# A minibinder against a Lachnobacterium bovis HD domain-containing protein

The target is an HD domain-containing protein from Lachnobacterium bovis, possibly a single domain of it.

Target sequence: MYEVALEIATEAHKGQKDDAGKDYINHPLKVASLCKNKKAKIVALLHDTIEDTFVTKEYLLEKKISSDIVEAVVLVTKEKGYDPVEYFTRIKNNPIAKEVKLADLTHNSDLSRIDNPNEHQINRVAKYKKQMAFLKDEIKTL

Starting binder sequence: GLSPEEKREKAKKRLKLYLKFAVPEIFKLAKEIKELAKHMIENGASDDDKREFRKLVRKFKRAVNNFIEAALEFVKNQ

Modelled complex:
């Protein structure tokens, strides 16, 4: 299943670039590397496909991705007008989605990738660290 | 190494999946872009509207490019 998910993500993100002009597939691959659970690694590969590409829940099911993995991908997908408290609460209650979102936030919080982070970037990382603390039950409210 | 026939069948299966799943999503995105554009024209564009519009347009462009590549690969392997 991992190989099928990698093929889906590679195809869906083909030609997409990150903010540094590098291939976007490197982000899902990095997030997957930070996950330990095998299903979490698969979800990590797919975690931006619904949000950023034509990929839908139904497409993933047609490609034989299991329903629990597809549900976790849907949980980590942000929709228009989403409520952040509801979003992170639902993720916290799904062990697979939680591991993936923690890995995603860890990767996105890495200021060492930025030579001279500005105040906006620093404030965004502080927000991410608060979100990680909530997912870990280290704080009770966002 | 895929054989020419294996490449042909792979490209055909991919195009069939894109026709079934990607094309309807492209039309949905076009409709969402149209509706948001009409809203912004009639009511003015908030910062949230502008951000959502850019997101929809980028997603639409990517979906169209994905479909174009699948279609051209299919033709190439006939």
């Amino acid at each position: 299943m991992y190989e099928v998910a990698l093929e889906i993500a590679t195809e869906a993100h083909k030609g997409q670039k990150d903010d540094a002009g590098k291939d976007y597939i490197n982000h899902p691959l990095k997030v997957a590397s930070l996950c330990k659970n095998k299903k979490a690694k698969i979800v990590a590969l797919l975690h931006d496909t619904i949000e950023d590409t034509f990929v839908t829940k139904e497409y993933l099911l047609e490609k034989k991705i299991s329903s629990d993995i597809v549900e976790a991908v849907v949980l980590v997908t942000k929709e228009k007008g989403y409520d952040p408290v509801e979003y992170f609460t639902r993720i916290k209650n799904n062990p697979i989605a939680k591991e993936v979102k923690l890995a995603d936030l860890t990767h996105n919080s890495d200021l060492s990738r930025i030579d001279n982070p500005n105040e906006h970037q620093i404030n965004r990382v502080a927000k991410y660290k608060k979100q990680m603390a909530f997912l870990k039950d280290e704080i009770k409210t966002l | 190494g895929l054989s020419p026939e294996e490449k042909r069948e792979k490209a055909k299966k991919r195009l069939k999946l894109y026709l079934k799943f990607a094309v309807p999503e492209i039309f949905k995105l076009a409709k969402e872009i149209k509706e948001l554009a009409k809203h912004m024209i009639e009511n003015g564009a908030s910062d949230d509207d502008k951000r959502e519009f850019r997101k929809l347009v980028r997603k639409f462009k990517r979906a169209v490019n994905n479909f174009i590549e699948a279609a051209l690969e299919f033709v190439k392997n006939q």

The site spans two stretches of the target, roughly E11 to Q16 and E51 to K63, each part helix and part loop, along with loop residue K80. It mixes charged side chains with the aromatic rings of F54 and Y59. The binder, a 78-residue minibinder, meets this surface with helices 1 and 2.

All structures and binding outcomes here come from computation rather than experiment. Each variant is made from, and compared with, the best design so far, called the incumbent.

1. L17N puts a small amide in place of a helix 1 leucine that only grazes target Y59, E62 and K63. The variant ranks far worse and is dropped. Asparagine stays just as marginally in touch with the same residues, so the contacts do not explain the loss.

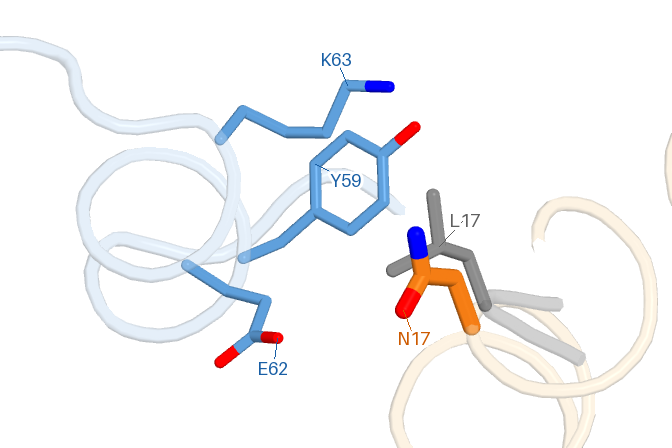
L17N beside target Y59, E62 and K63, with the old side chain gray, the new one orange and target residues blue. In every panel, a dashed line is a polar contact in that particular model; only those that persist from model to model count as bonds in the text.

2. E25L replaces a helix 1 glutamate that rests against target F54. Predicted binding is sharply reduced, and the glutamate stays. Leucine also lies against F54, and binder L17 now reaches target Y59. Although a hydrophobic side chain seems a natural partner for a phenyl ring, this position may need a polar tip beside the target's loop.

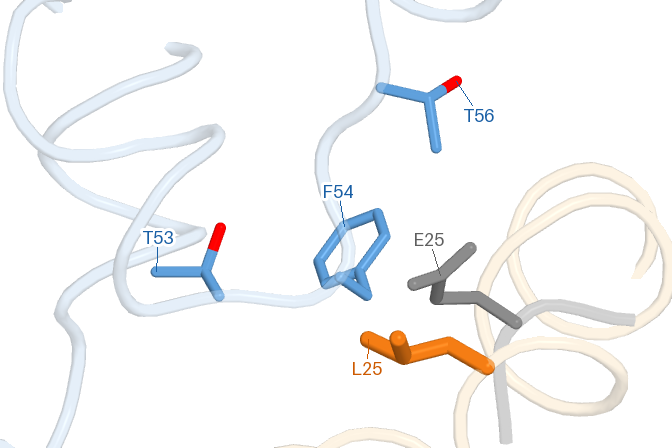
E25L with target T53, F54 and T56.

3. L17M offers a longer, more flexible side chain where leucine skims target Y59, E62 and K63. Predicted binding is essentially unchanged, so the incumbent stands. Methionine settles more fully against these residues, which suggests that extra packing here is worth little by itself.

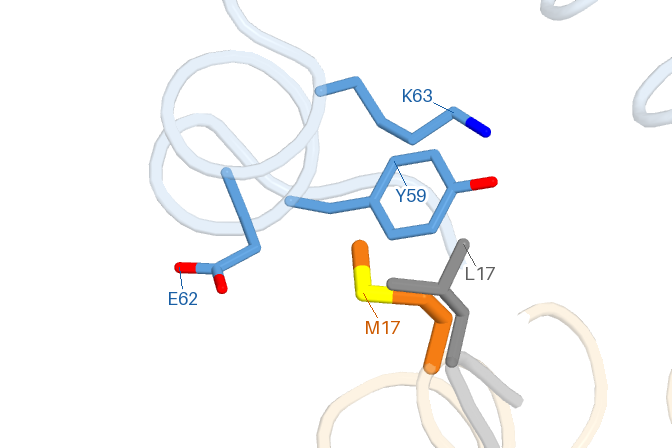
L17M with target Y59, E62 and K63.

4. K20E, F21I, A22G and N66K are made together. Binder K20 forms a salt bridge with target E62, F21 lies across target E58, Y59 and E62, and binder A22 and N66 both touch target F54. The result is a large predicted loss, and none is kept. The binder can no longer be placed reliably on the target. Charge repulsion, a missing ring and a helix-weakening glycine are all plausible causes, but their effects cannot be separated.

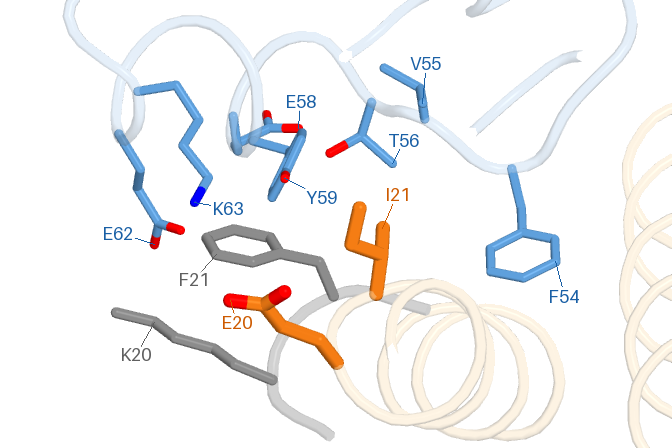
F21I and K20E among target F54, E58, Y59, E62 and neighboring residues.

5. E52Q removes the charge from a helix 2 glutamate that leans on target K80. The variant ranks about level with the incumbent and is not adopted. Glutamine makes the same contact, so the negative charge appears to contribute little despite the nearby lysine.

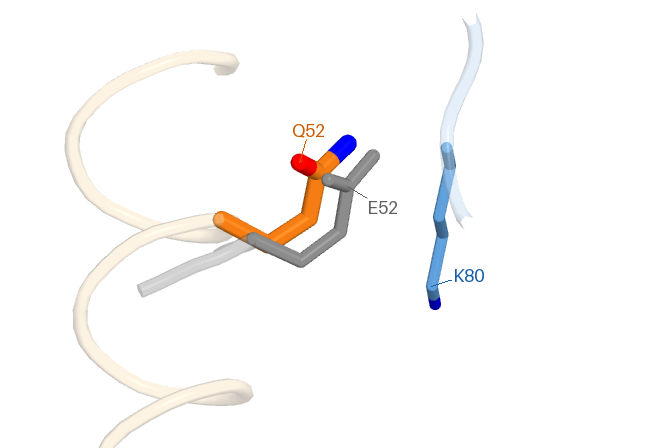
E52Q next to target K80.

6. Y18V shrinks a helix 1 tyrosine that hydrogen-bonds to target E11 and sits against both E11 and F54. It ranks far lower, and tyrosine is retained. The prediction settles on no dependable bound arrangement. Valine has neither the reach nor the hydroxyl of tyrosine, so the edit probably removes an anchor linking the two stretches of the site.

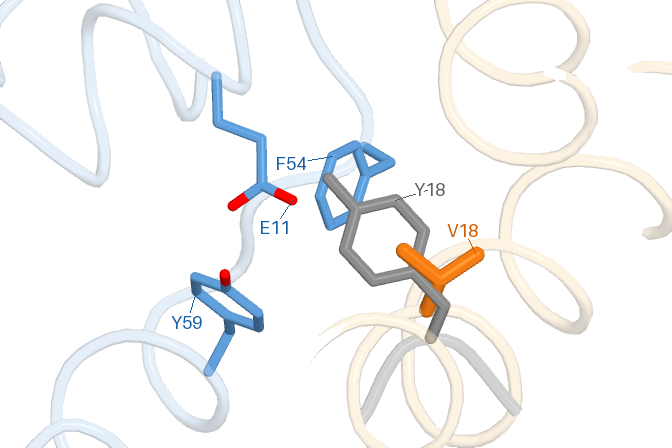
Y18V with target E11, F54 and Y59.

7. E52Y puts an aromatic ring where the binder's glutamate meets target K80. Predicted binding is improved, and this variant becomes the incumbent. Tyrosine also rests on K80, with no new partner. Its flat ring may cover the lysine's hydrocarbon stem better in this arrangement, though the contacts alone do not establish why it helps.

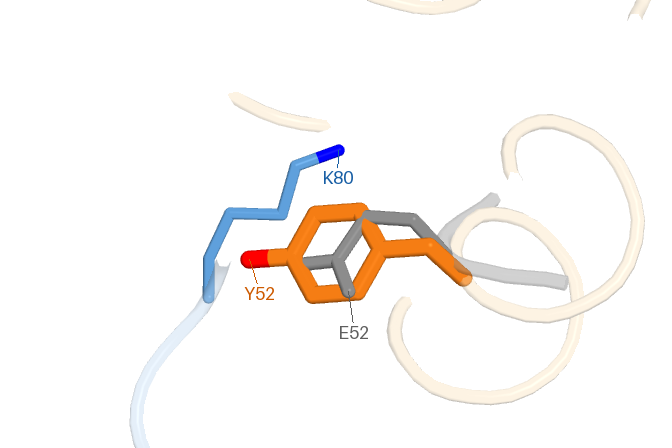
E52Y next to target K80.

8. E25Y changes the helix 1 glutamate that, in the incumbent, touches target F54 and T56. The variant ranks higher, and the edit is carried forward with E52Y. Tyrosine lies against target T53 and F54 and hydrogen-bonds to the backbone of target D52. Combining a broad ring with a polar tip may be what distinguishes it from leucine. The wider interface also shifts: binder F21 gains target F54, binder L17 gains target Y59, and binder R14 approaches the like charge of target K14. On helix 2, K55 loses its salt bridge to target E51, and K59 lets go of target T53 and the I50 backbone.

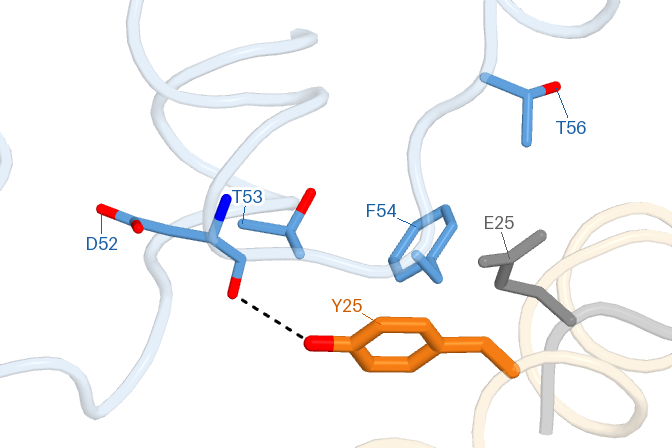
E25Y with target D52, T53, F54 and T56.

9. F21Y adds a hydroxyl to the helix 1 ring nestled among target F54, E58, Y59 and E62. The ranking hardly moves, and the incumbent keeps phenylalanine. Tyrosine gains a hydrogen bond to target E62 and loses contact with E58. The new bond may do little more than replace interactions with water.

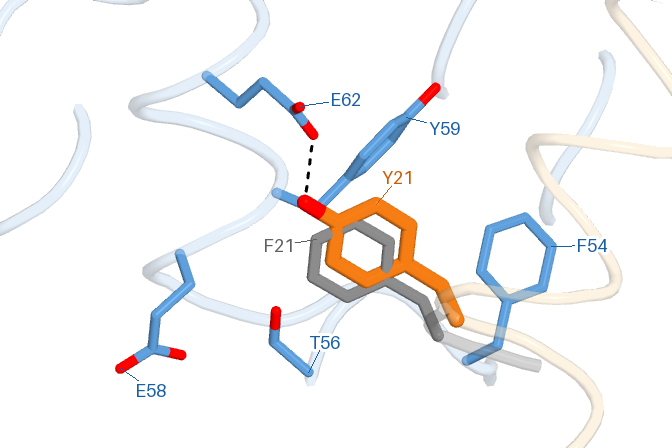
F21Y among target F54, T56, E58, Y59 and E62.

10. L17M, A22L, R62H and N66W alter both helices. Binder L17 touches target Y59, and A22 touches target F54. Binder R62 hydrogen-bonds to the target backbone at A12, K14 and D52, bonds to Q16 as well, and lies along G15 and Q16. Binder N66 bonds to the backbone of target K14. Predicted binding is greatly reduced, and the set is discarded. Histidine keeps the packing but none of arginine's hydrogen bonds, tryptophan trades its position's backbone bond for contact with target E11, and binder Y25 loses its bond to target D52. Methionine touches target Y59 and K63, and leucine stays on F54. The lost hydrogen bonds are the likeliest cause, though no single edit can be blamed.

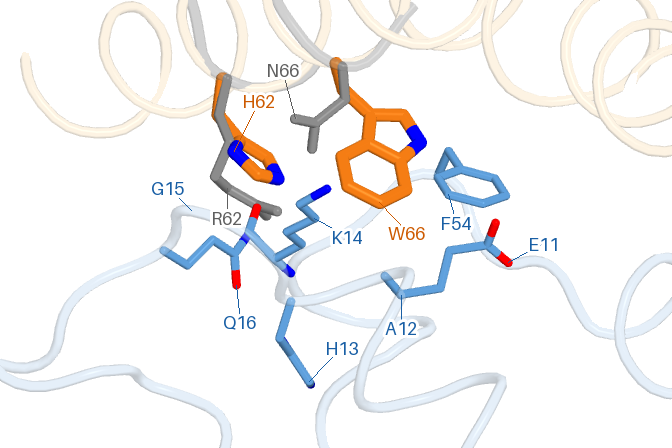
R62H and N66W with target E11 through Q16 and F54.

11. L17D, F21Y, K55D and E69D come as a group. Binder L17 contacts target Y59, and F21 sits among target F54, E58, Y59 and E62. On helix 2, K55 has no lasting partner, while E69 pairs with target K14. The group brings a predicted gain, and all four edits enter the incumbent. Binder D17 keeps the Y59 contact and forms a salt bridge with target K63, despite lying near the like-charged E62. Binder Y21 adds a hydrogen bond to target E62, D55 remains unengaged, and D69 preserves the salt bridge. Binder N66 also comes to rest on target K14, while K59 loses a bond to the backbone of target E51. The new salt bridge is a plausible contributor, but its effect is not isolated.

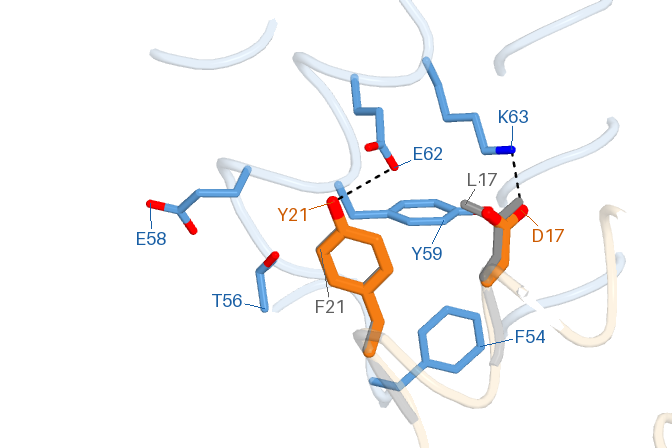
F21Y and L17D with target F54, T56, E58, Y59, E62 and K63.

12. R14K exchanges a helix 1 arginine that forms a salt bridge with target E11 and sits near the positive charge of target K14. Predicted binding is about the same, so arginine remains. The new lysine keeps the bridge, lies against E11 and avoids the close like charge. Either basic residue seems able to serve here.

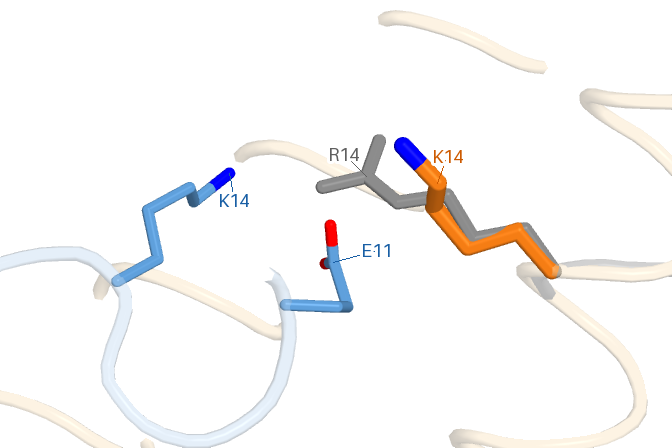
Binder edit R14K with target E11 and K14.

13. Y21L removes the ring that contacts target F54, E58, Y59 and E62, together with its hydrogen bond to E62. This variant ranks worse and is set aside. Leucine still touches target F54 and Y59 but misses both glutamates. Binder D17 is no longer close to target E62, yet that relief apparently does not offset the smaller packing surface.

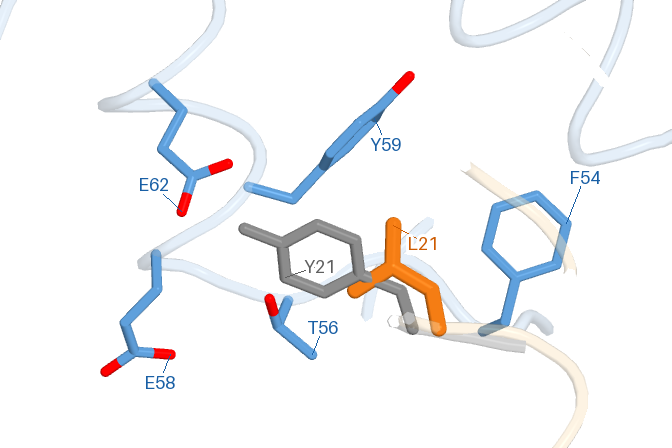
Y21L among target F54, T56, E58, Y59 and E62.

14. Y21F takes away only the hydroxyl that bonds to target E62. There is no appreciable predicted gain or loss, and tyrosine stays. Phenylalanine retains the packing against target F54, E58, Y59 and E62. As in variant 9, the ring appears to matter more than the hydrogen bond.

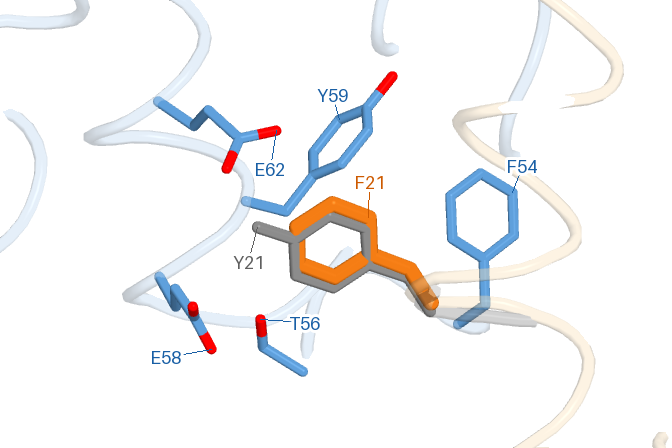
Y21F among target F54, T56, E58, Y59 and E62.

15. Y52F trims the hydroxyl from a helix 2 tyrosine that by now only brushes target K80. It ranks alongside the incumbent, which is retained. Phenylalanine has no persistent contact with the target, suggesting that the hydroxyl does little here.

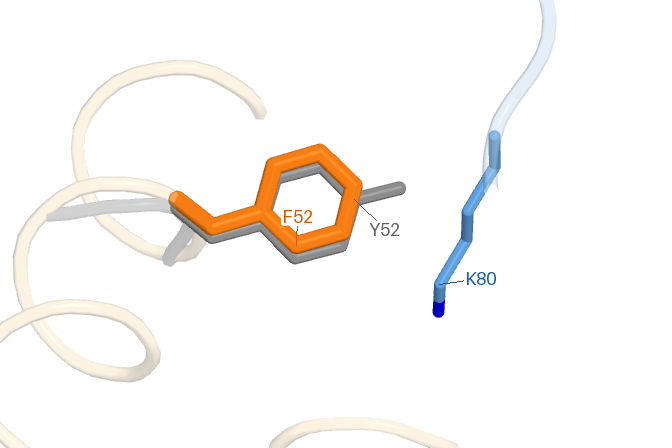
Y52F near target K80.

16. Y52D replaces that same tyrosine, in faint contact with target K80, with a short acid. Predicted binding is again largely unchanged, and the edit is not kept. Aspartate finds no stable partner. Whatever tyrosine supplies in variant 7 seems to matter less now, perhaps because the interface has since shifted.

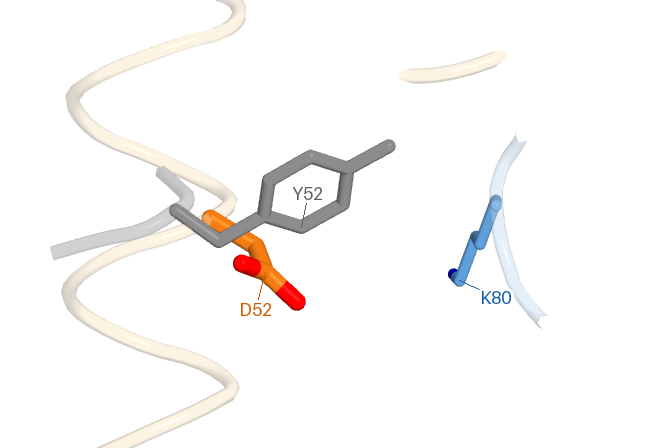
Y52D near target K80.

17. Y25I substitutes a branched aliphatic side chain for the tyrosine that covers target T53 and F54 and bonds to the backbone of target D52. A large predicted loss follows, and the incumbent holds. Isoleucine keeps only the F54 contact. Binder Y21 also parts from target F54, and binder R62 loses its hydrogen bond to target Q16. Together with E25L, this suggests that hydrophobic contact alone is insufficient at position 25, and that tyrosine helps seat other interface residues.

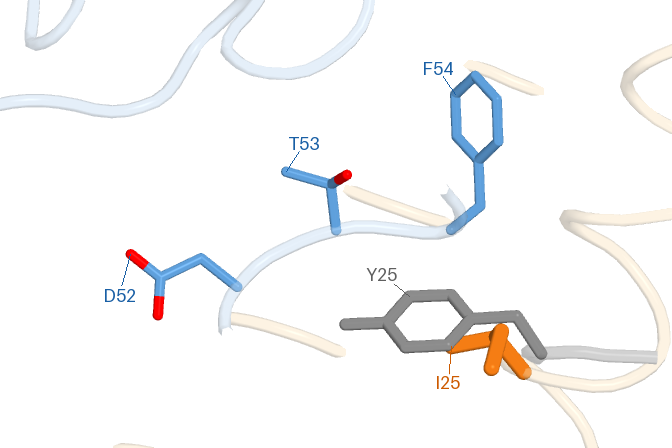
Y25I with target D52, T53 and F54.

18. Y21Q puts a flexible amide in place of the ring that spans target F54, E58, Y59 and E62. The variant ranks far below the incumbent and is dropped. Glutamine reaches only target F54 and Y59. Binder D17 loses target Y59, Y18 loses its hydrogen bond to target E11, and A22 loses target F54, although binder K59 regains a bond to the backbone of target E51. Lacking both the ring and leucine's hydrophobicity, glutamine probably loosens the fit of helix 1.

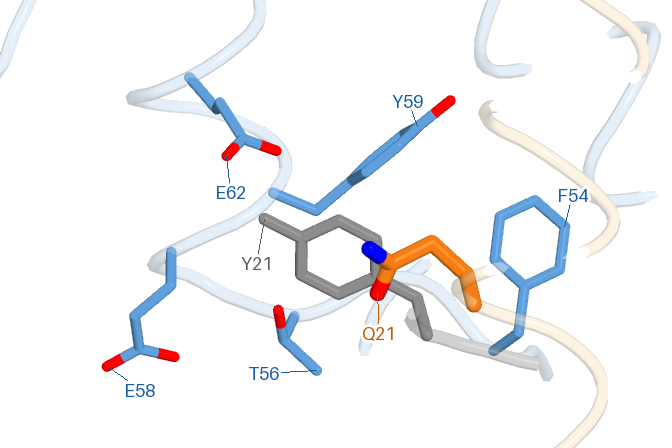
Y21Q among target F54, T56, E58, Y59 and E62.

The best design overall is variant 11, which carries L17D, F21Y, E25Y, E52Y, K55D and E69D. It ranks far better than the start, and its interface is predicted with confidence.

Final binder sequence: GLSPEEKREKAKKRLKDYLKYAVPYIFKLAKEIKELAKHMIENGASDDDKRYFRDLVRKFKRAVNNFIDAALEFVKNQ

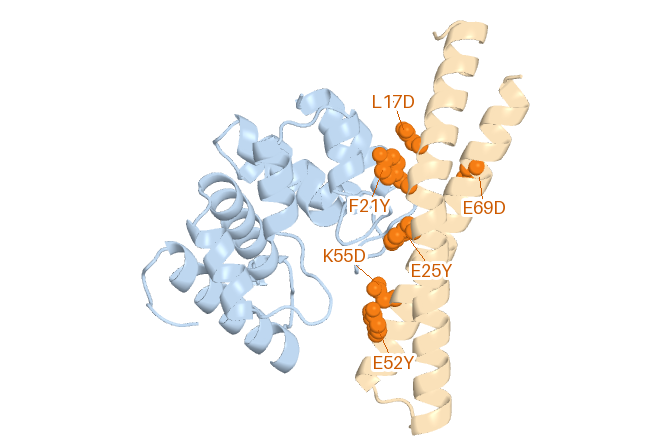
The final complex, with the target pale blue, the binder pale orange and side chains that differ from the start as orange spheres.

The predictions favor a binder that gathers aromatic rings around target F54. On helix 1, that means tyrosine at 18 to reach target E11, phenylalanine or tyrosine at 21 to cover target Y59 and its neighbors, and tyrosine at 25 to bond to the backbone of target D52. Binder A22 completes this patch. On helix 2, the favored design keeps R62 and N66 hydrogen-bonded to the target's backbone, though these two and A22 are tested only in combined edits.

Around that core, the modelled interface uses complementary charges: arginine or lysine at binder 14 for target E11, D17 for target K63, K20 for target E62, K59 for target D52, and an acid at 69 for target K14. Binder positions 52 and 55 have little contact in the final arrangement. The predictions argue against aliphatic replacements for the rings at 18, 21 and 25, glutamine at 21, asparagine at 17, and combinations that trade the backbone hydrogen bonds for bulk.